Designing a minibinder against a bacterial DUF2249 protein

A tryptophan, in a loop near the end of the target chain, is the most distinctive residue of this site. The target is a bacterial DUF2249 domain-containing protein, and the binder is a 75-residue miniprotein. All structures and binding effects described here are computed, not measured.

Target sequence: MKNDARAGKESPIACDMGAIAPGLRGRHVATGGEVFRAVSEIRELPDGYLFRLPAEPDTLLKTAEFISLERLCCPFLGFTLAAEPEGGPVWLRLTGREGVKEFIREEVGGLLGVAIDWEVAR

Starting binder: GKYYELMIFIKKGERIKVEKARLSEKEGERVREELKELARKDKNARLTQETENTVVVWLRKGDKRYSFALMKFEN

Predicted structure:
Amino acid sequence: MKNDARAGKESPIACDMGAIAPGLRGRHVATGGEVFRAVSEIRELPDGYLFRLPAEPDTLLKTAEFISLERLCCPFLGFTLAAEPEGGPVWLRLTGREGVKEFIREEVGGLLGVAIDWEVAR
Amino acid sequence: GKYYELMIFIKKGERIKVEKARLSEKEGERVREELKELARKDKNARLTQETENTVVVWLRKGDKRYSFALMKFEN
């Protein structure tokens, strides 16, 4: 069974802000900026990126709010929000199919207002 | 007033550490010029973004890659 998704039926790897109510779009962009400006570590995964966030209650709430809207405009993304025990790190994992890693780099750069070269140079 | 934030992305392997500092307007203007000078004079550095409010400089140093992202804000 190889379907998958039948490539022509998957959502395009592009943000569809039209899927977010117009009155929420500004807040969504602001929330995304707040989440990613708080990141202290990024780890590359085979299928995405893992972001370390502050272990504070406000961070968890803000990140969940971000996810609740981001999954509407970016249905091709998988999200995992995890909190380690004993006041340990909070992690946001963004994943997806081929092409999604480039999208994630561009999206995060846009939310931060800078274009960051995340590539390892040899 | 005006102020700057400097974000430093430090990539080593598959891991990127992110450090931040808030700078006064005067400190930020000085760092902006220092970053642009670094990009002009160091073959391992490159100016990757420049706008009225943003300067980003990439730097390779040993096994690490840095991105210095300086952004201006007004409060």

The tryptophan is target W118, in the loop running from G113 to E119. The site also includes a strand, S40 to E44, and the helical residues R37 and L112. The binder's second strand pairs with that target strand through backbone hydrogen bonds, while its other strands meet the loop. Each design mutates the running best, initially the starting binder, and is compared with it.

W58F, in the binder's fourth strand, gives a better predicted binder. The tryptophan rests against target D117, whereas phenylalanine lies along A115, I116 and D117, and binder S67 gains a hydrogen bond to the D117 backbone. The smaller ring probably fits the loop more closely. This becomes the running best.

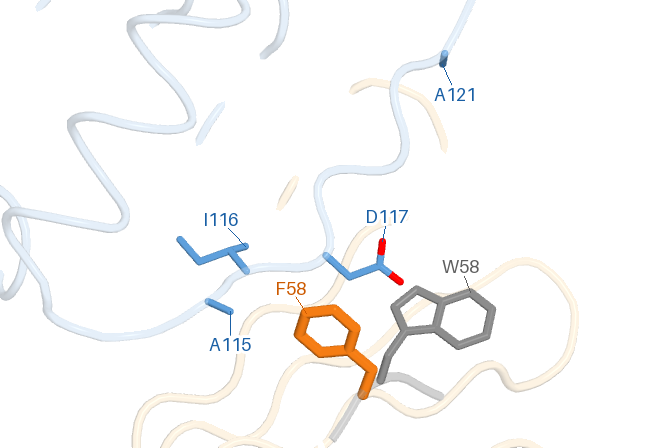
W58F near target A115, I116 and D117, with the old side chain gray, the new one orange and target residues blue. These views use one predicted model apiece and draw its polar contacts as dashes; the text counts only contacts that most of the models share.

With V18I in the second strand, the modelled interface deteriorates. Isoleucine keeps valine's contacts with target V39 and S40 and also reaches I42. However, binder I16 loses its side-chain contact with I42, and binder Q49 and S67 lose hydrogen bonds to the loop. The extra methyl group may crowd its neighbours.

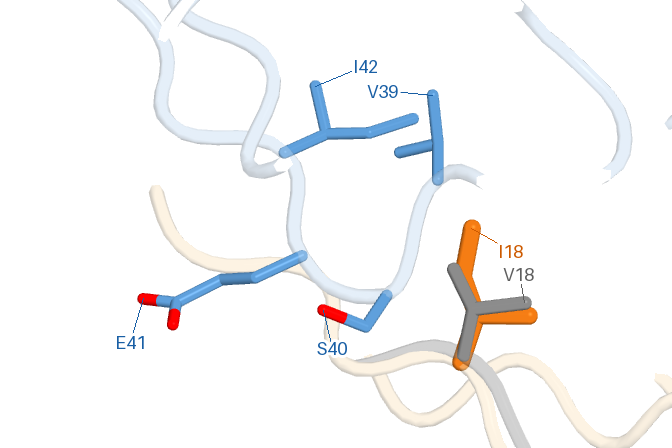
V18I beside target V39, S40, E41 and I42.

Q49K+M71Q is predicted to destabilize the complex. In the third strand, Q49 hydrogen-bonds to the backbone of target G113 and A115 and touches V114; lysine only grazes G113. In the fifth strand, glutamine gives up most of methionine's hydrophobic contact with V114. Either loss could explain the result.

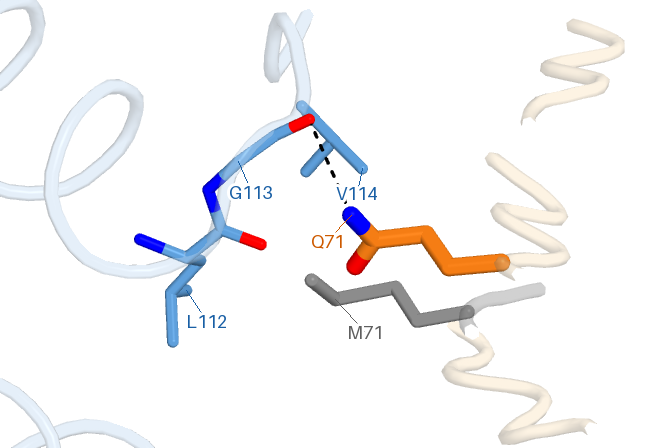
M71Q near target L112, G113 and V114.

K20Q, in the second strand, is less likely to bind, by the model. Glutamine retains lysine's hydrogen bond to the backbone of target R37 and adds one to V39, so the contacts do not explain the decline. Lysine's positive charge may suit these backbone carbonyls.

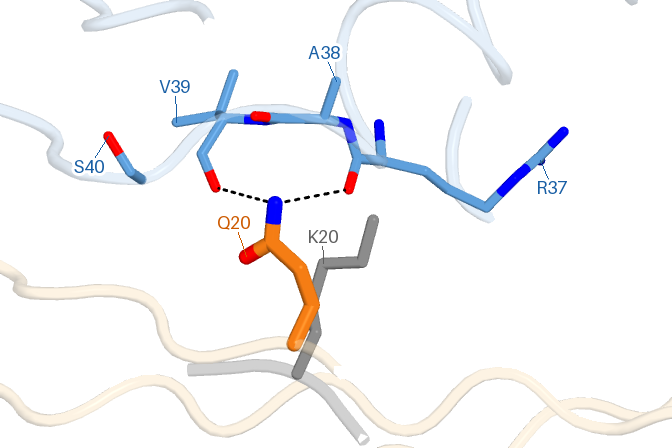
K20Q beside target R37, A38, V39 and S40.

F9I+F58S makes a far poorer predicted binder. In the first strand, F9 spans target L112 and I116, but isoleucine reaches only I116. Serine at 58 has no lasting contact with the loop. Both mutations remove aromatic surface, and their shares of the effect cannot be separated.

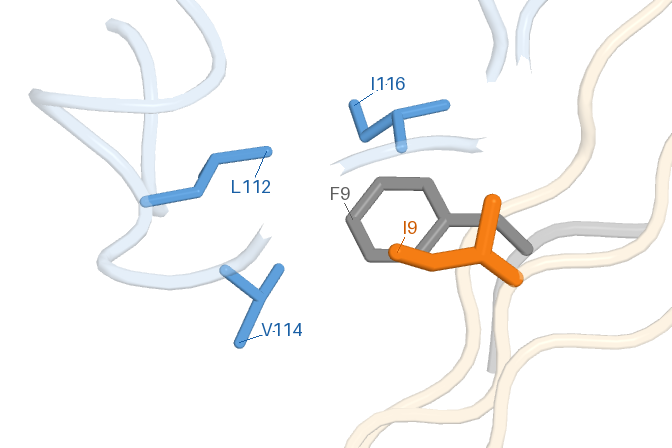
F9I near target L112, V114 and I116.

With K17R+T48V, the modelled interface improves greatly. Position 17, in the second strand, only brushes target S40 before and after, and position 48, in the third, only brushes A115. Elsewhere, binder K11 gains a salt bridge with target E119, and binder V56 meets A115. The effect seems indirect, and both mutations enter the running best.

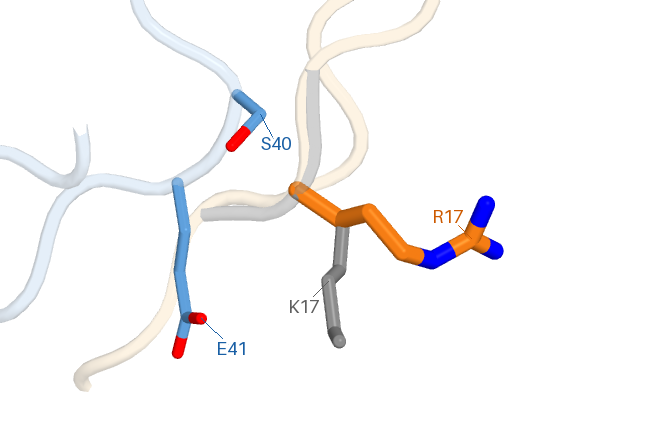
K17R beside target S40 and E41.

V56Y, in the fourth strand, is predicted to destabilize the complex severely. Tyrosine keeps valine's contacts with target V114 and A115 and adds a hydrogen bond to the G113 backbone. Yet binder K11 parts from target E119, and binder M7 from R37. The bulky ring may shift the binder at the expense of distant contacts.

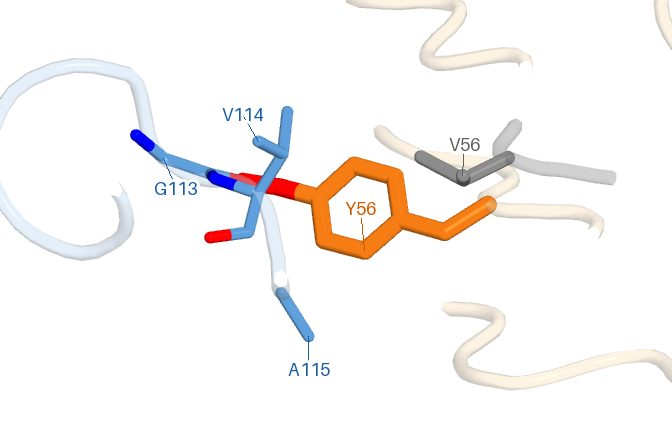
V56Y beside target G113, V114 and A115.

By the model, F9S is far less likely to bind. The ring's contacts with target L112 and I116 vanish, and the binder adopts a different pose, with serine just grazing target C15. This suggests that F9 anchors the binder on a hydrophobic patch.

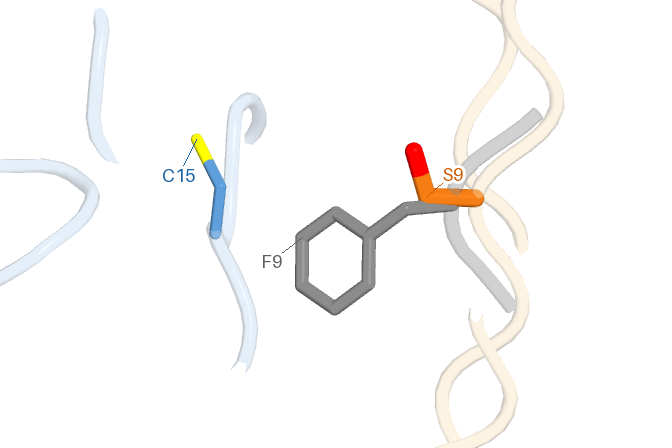
F9S near target C15, with the old binder laid onto the new pose.

Q49F yields a poorer predicted binder. Phenylalanine still touches target V114 but cannot make glutamine's hydrogen bonds to G113 and A115. Lysine loses them too, which suggests that this stretch of backbone favors an amide partner.

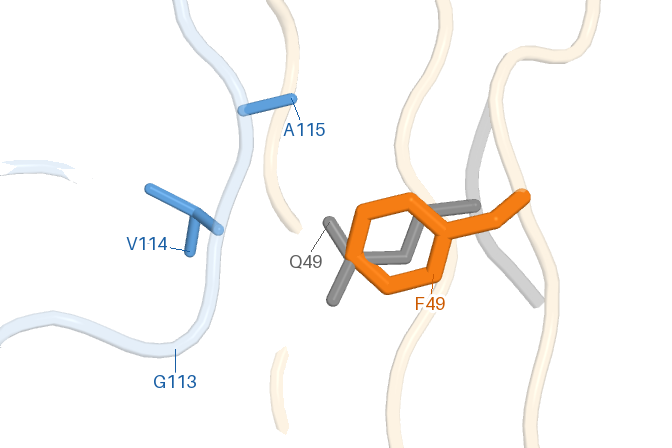
Q49F beside target G113, V114 and A115.

The double mutation I16W+S67L makes the modelled interface deteriorate sharply. Tryptophan keeps the second-strand isoleucine's contacts with target I42 and W118, while leucine, in the fifth strand, trades serine's hydrogen bond to D117 for contact with I116. Binder F9 loses target L112, and binder K11 loses close contact with W118 and E119. Added bulk at either position may displace them.

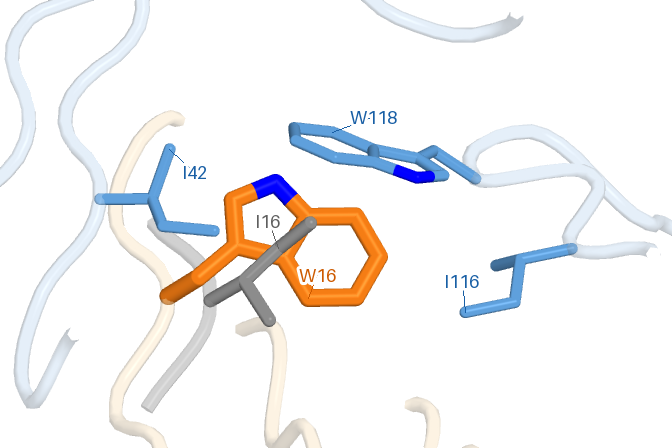
I16W among target I42, I116 and W118.

K11S, in the first strand, leaves predicted binding about the same. Lysine lies against target W118 and forms a salt bridge with E119, while serine hardly reaches the loop. New interactions may compensate, including a salt bridge from binder R60 to target D117 and a backbone hydrogen bond from binder G13 to E119. The running best keeps K11.

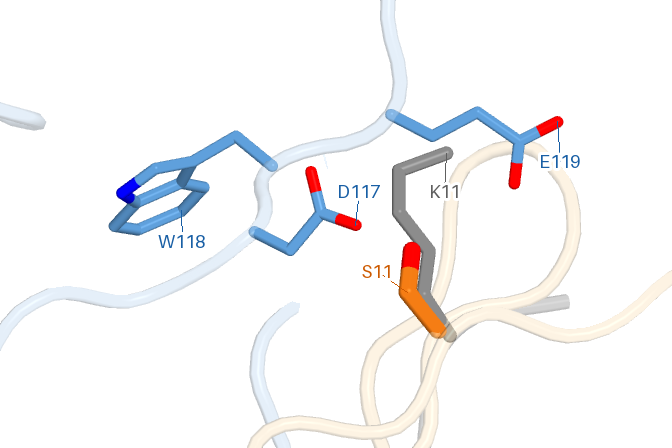
K11S near target D117, W118 and E119.

For F73L, in the fifth strand, the modelled interface is about as good as before. Phenylalanine leans on target R37 and leucine scarcely does, so this contact appears to contribute little. F73 stays.

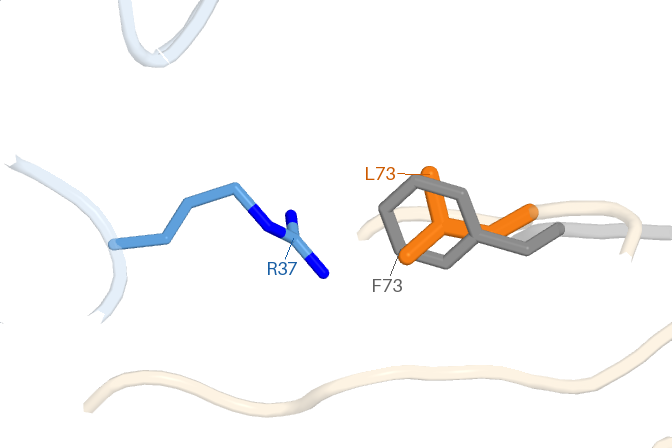
F73L beside target R37.

F9Y is less likely to bind, by the model. Tyrosine holds target I116 but loses L112, and binder K20 loses its hydrogen bond to target R37. The added hydroxyl probably suits this nonpolar patch poorly, so an aromatic ring alone is not enough.

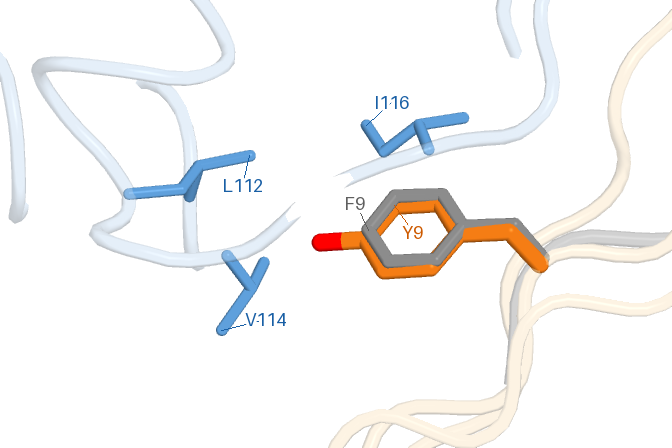
F9Y near target L112, V114 and I116.

I16L+F58D is a much poorer predicted binder. Leucine keeps target I42 but exchanges W118 for V120. Aspartate replaces the ring that lies along the loop and puts a negative charge beside target D117. Repulsion is a plausible cause, though the effect of I16L cannot be separated from it.

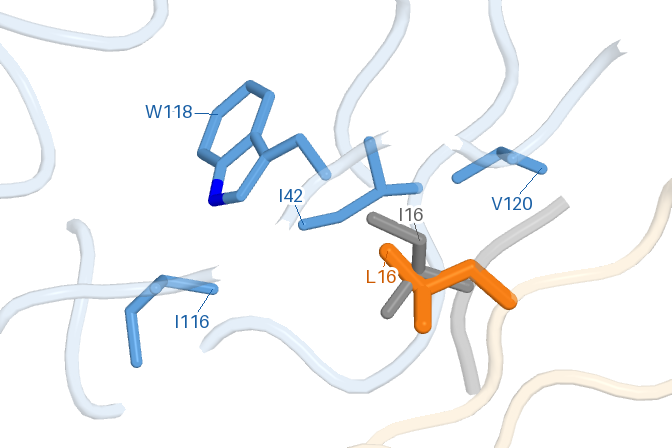
I16L among target I42, I116, W118 and V120.

K20S+R65K is predicted to destabilize the complex. Serine loses the hydrogen bond to the backbone of target R37. In the fifth strand, R65 forms salt bridges with target D117 and E119, whereas lysine keeps only E119. Arginine's broad charged group may span the acids better, but either mutation could be responsible.

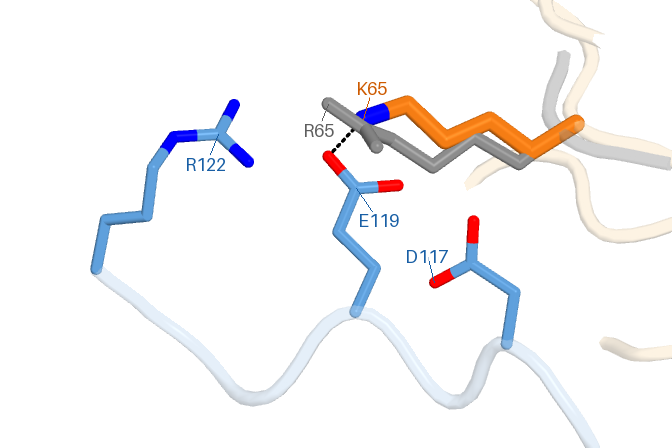
R65K near target D117, E119 and R122.

R17K, which restores the starting lysine, is about equally likely to bind, by the model. Arginine skims target S40, and lysine skims S40 and E41. Because this design retains V48, the earlier gain probably comes mainly from T48V. Valine favors strand structure and may steady the binder, although the contacts do not establish this. R17 stays.

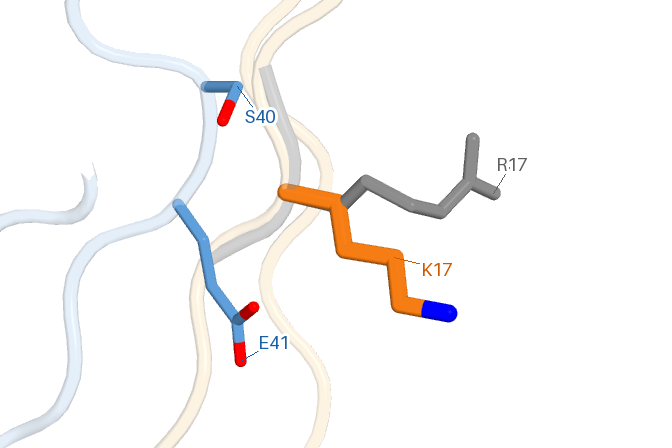
R17K beside target S40 and E41.

The best design overall carries K17R+T48V+W58F. It is a far better predicted binder than the start, and its interface is modelled with confidence.

Final binder: GKYYELMIFIKKGERIRVEKARLSEKEGERVREELKELARKDKNARLVQETENTVVVFLRKGDKRYSFALMKFEN

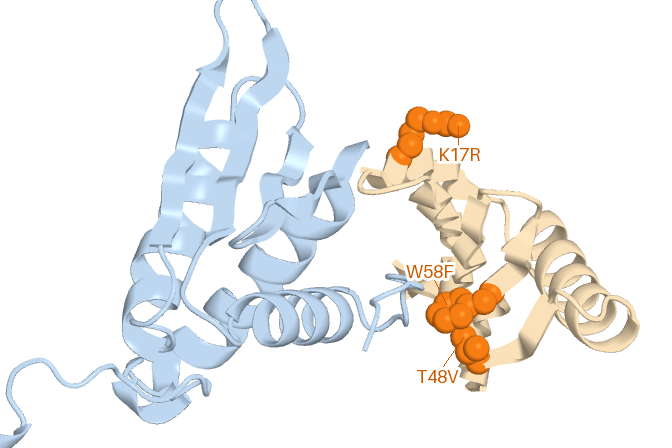
The final complex, with the target pale blue, the binder pale orange and side chains that differ from the start as orange spheres.

The predictions favor a binder that pairs a strand with target S40 to E44 and fits hydrophobic side chains closely around it. Phenylalanine at binder position 9 covers target L112 and I116, and phenylalanine at 58 follows the loop. Compact valines suit 18 and 56, and valine appears helpful at 48. The best design also keeps I16 against target I42 and W118, and M71 against V114, though neither is tested alone.

Among polar residues, the predictions favor glutamine at binder position 49 and lysine at 20, both facing target backbone. R65 and S67 complement the acidic end of the loop, on less direct evidence, while positions 11, 17 and 73 tolerate the substitutions tried. The changes to avoid are extra bulk at 18 or 56, a polar group at 9, loss of the amide at 49 and, probably, negative charge beside target D117.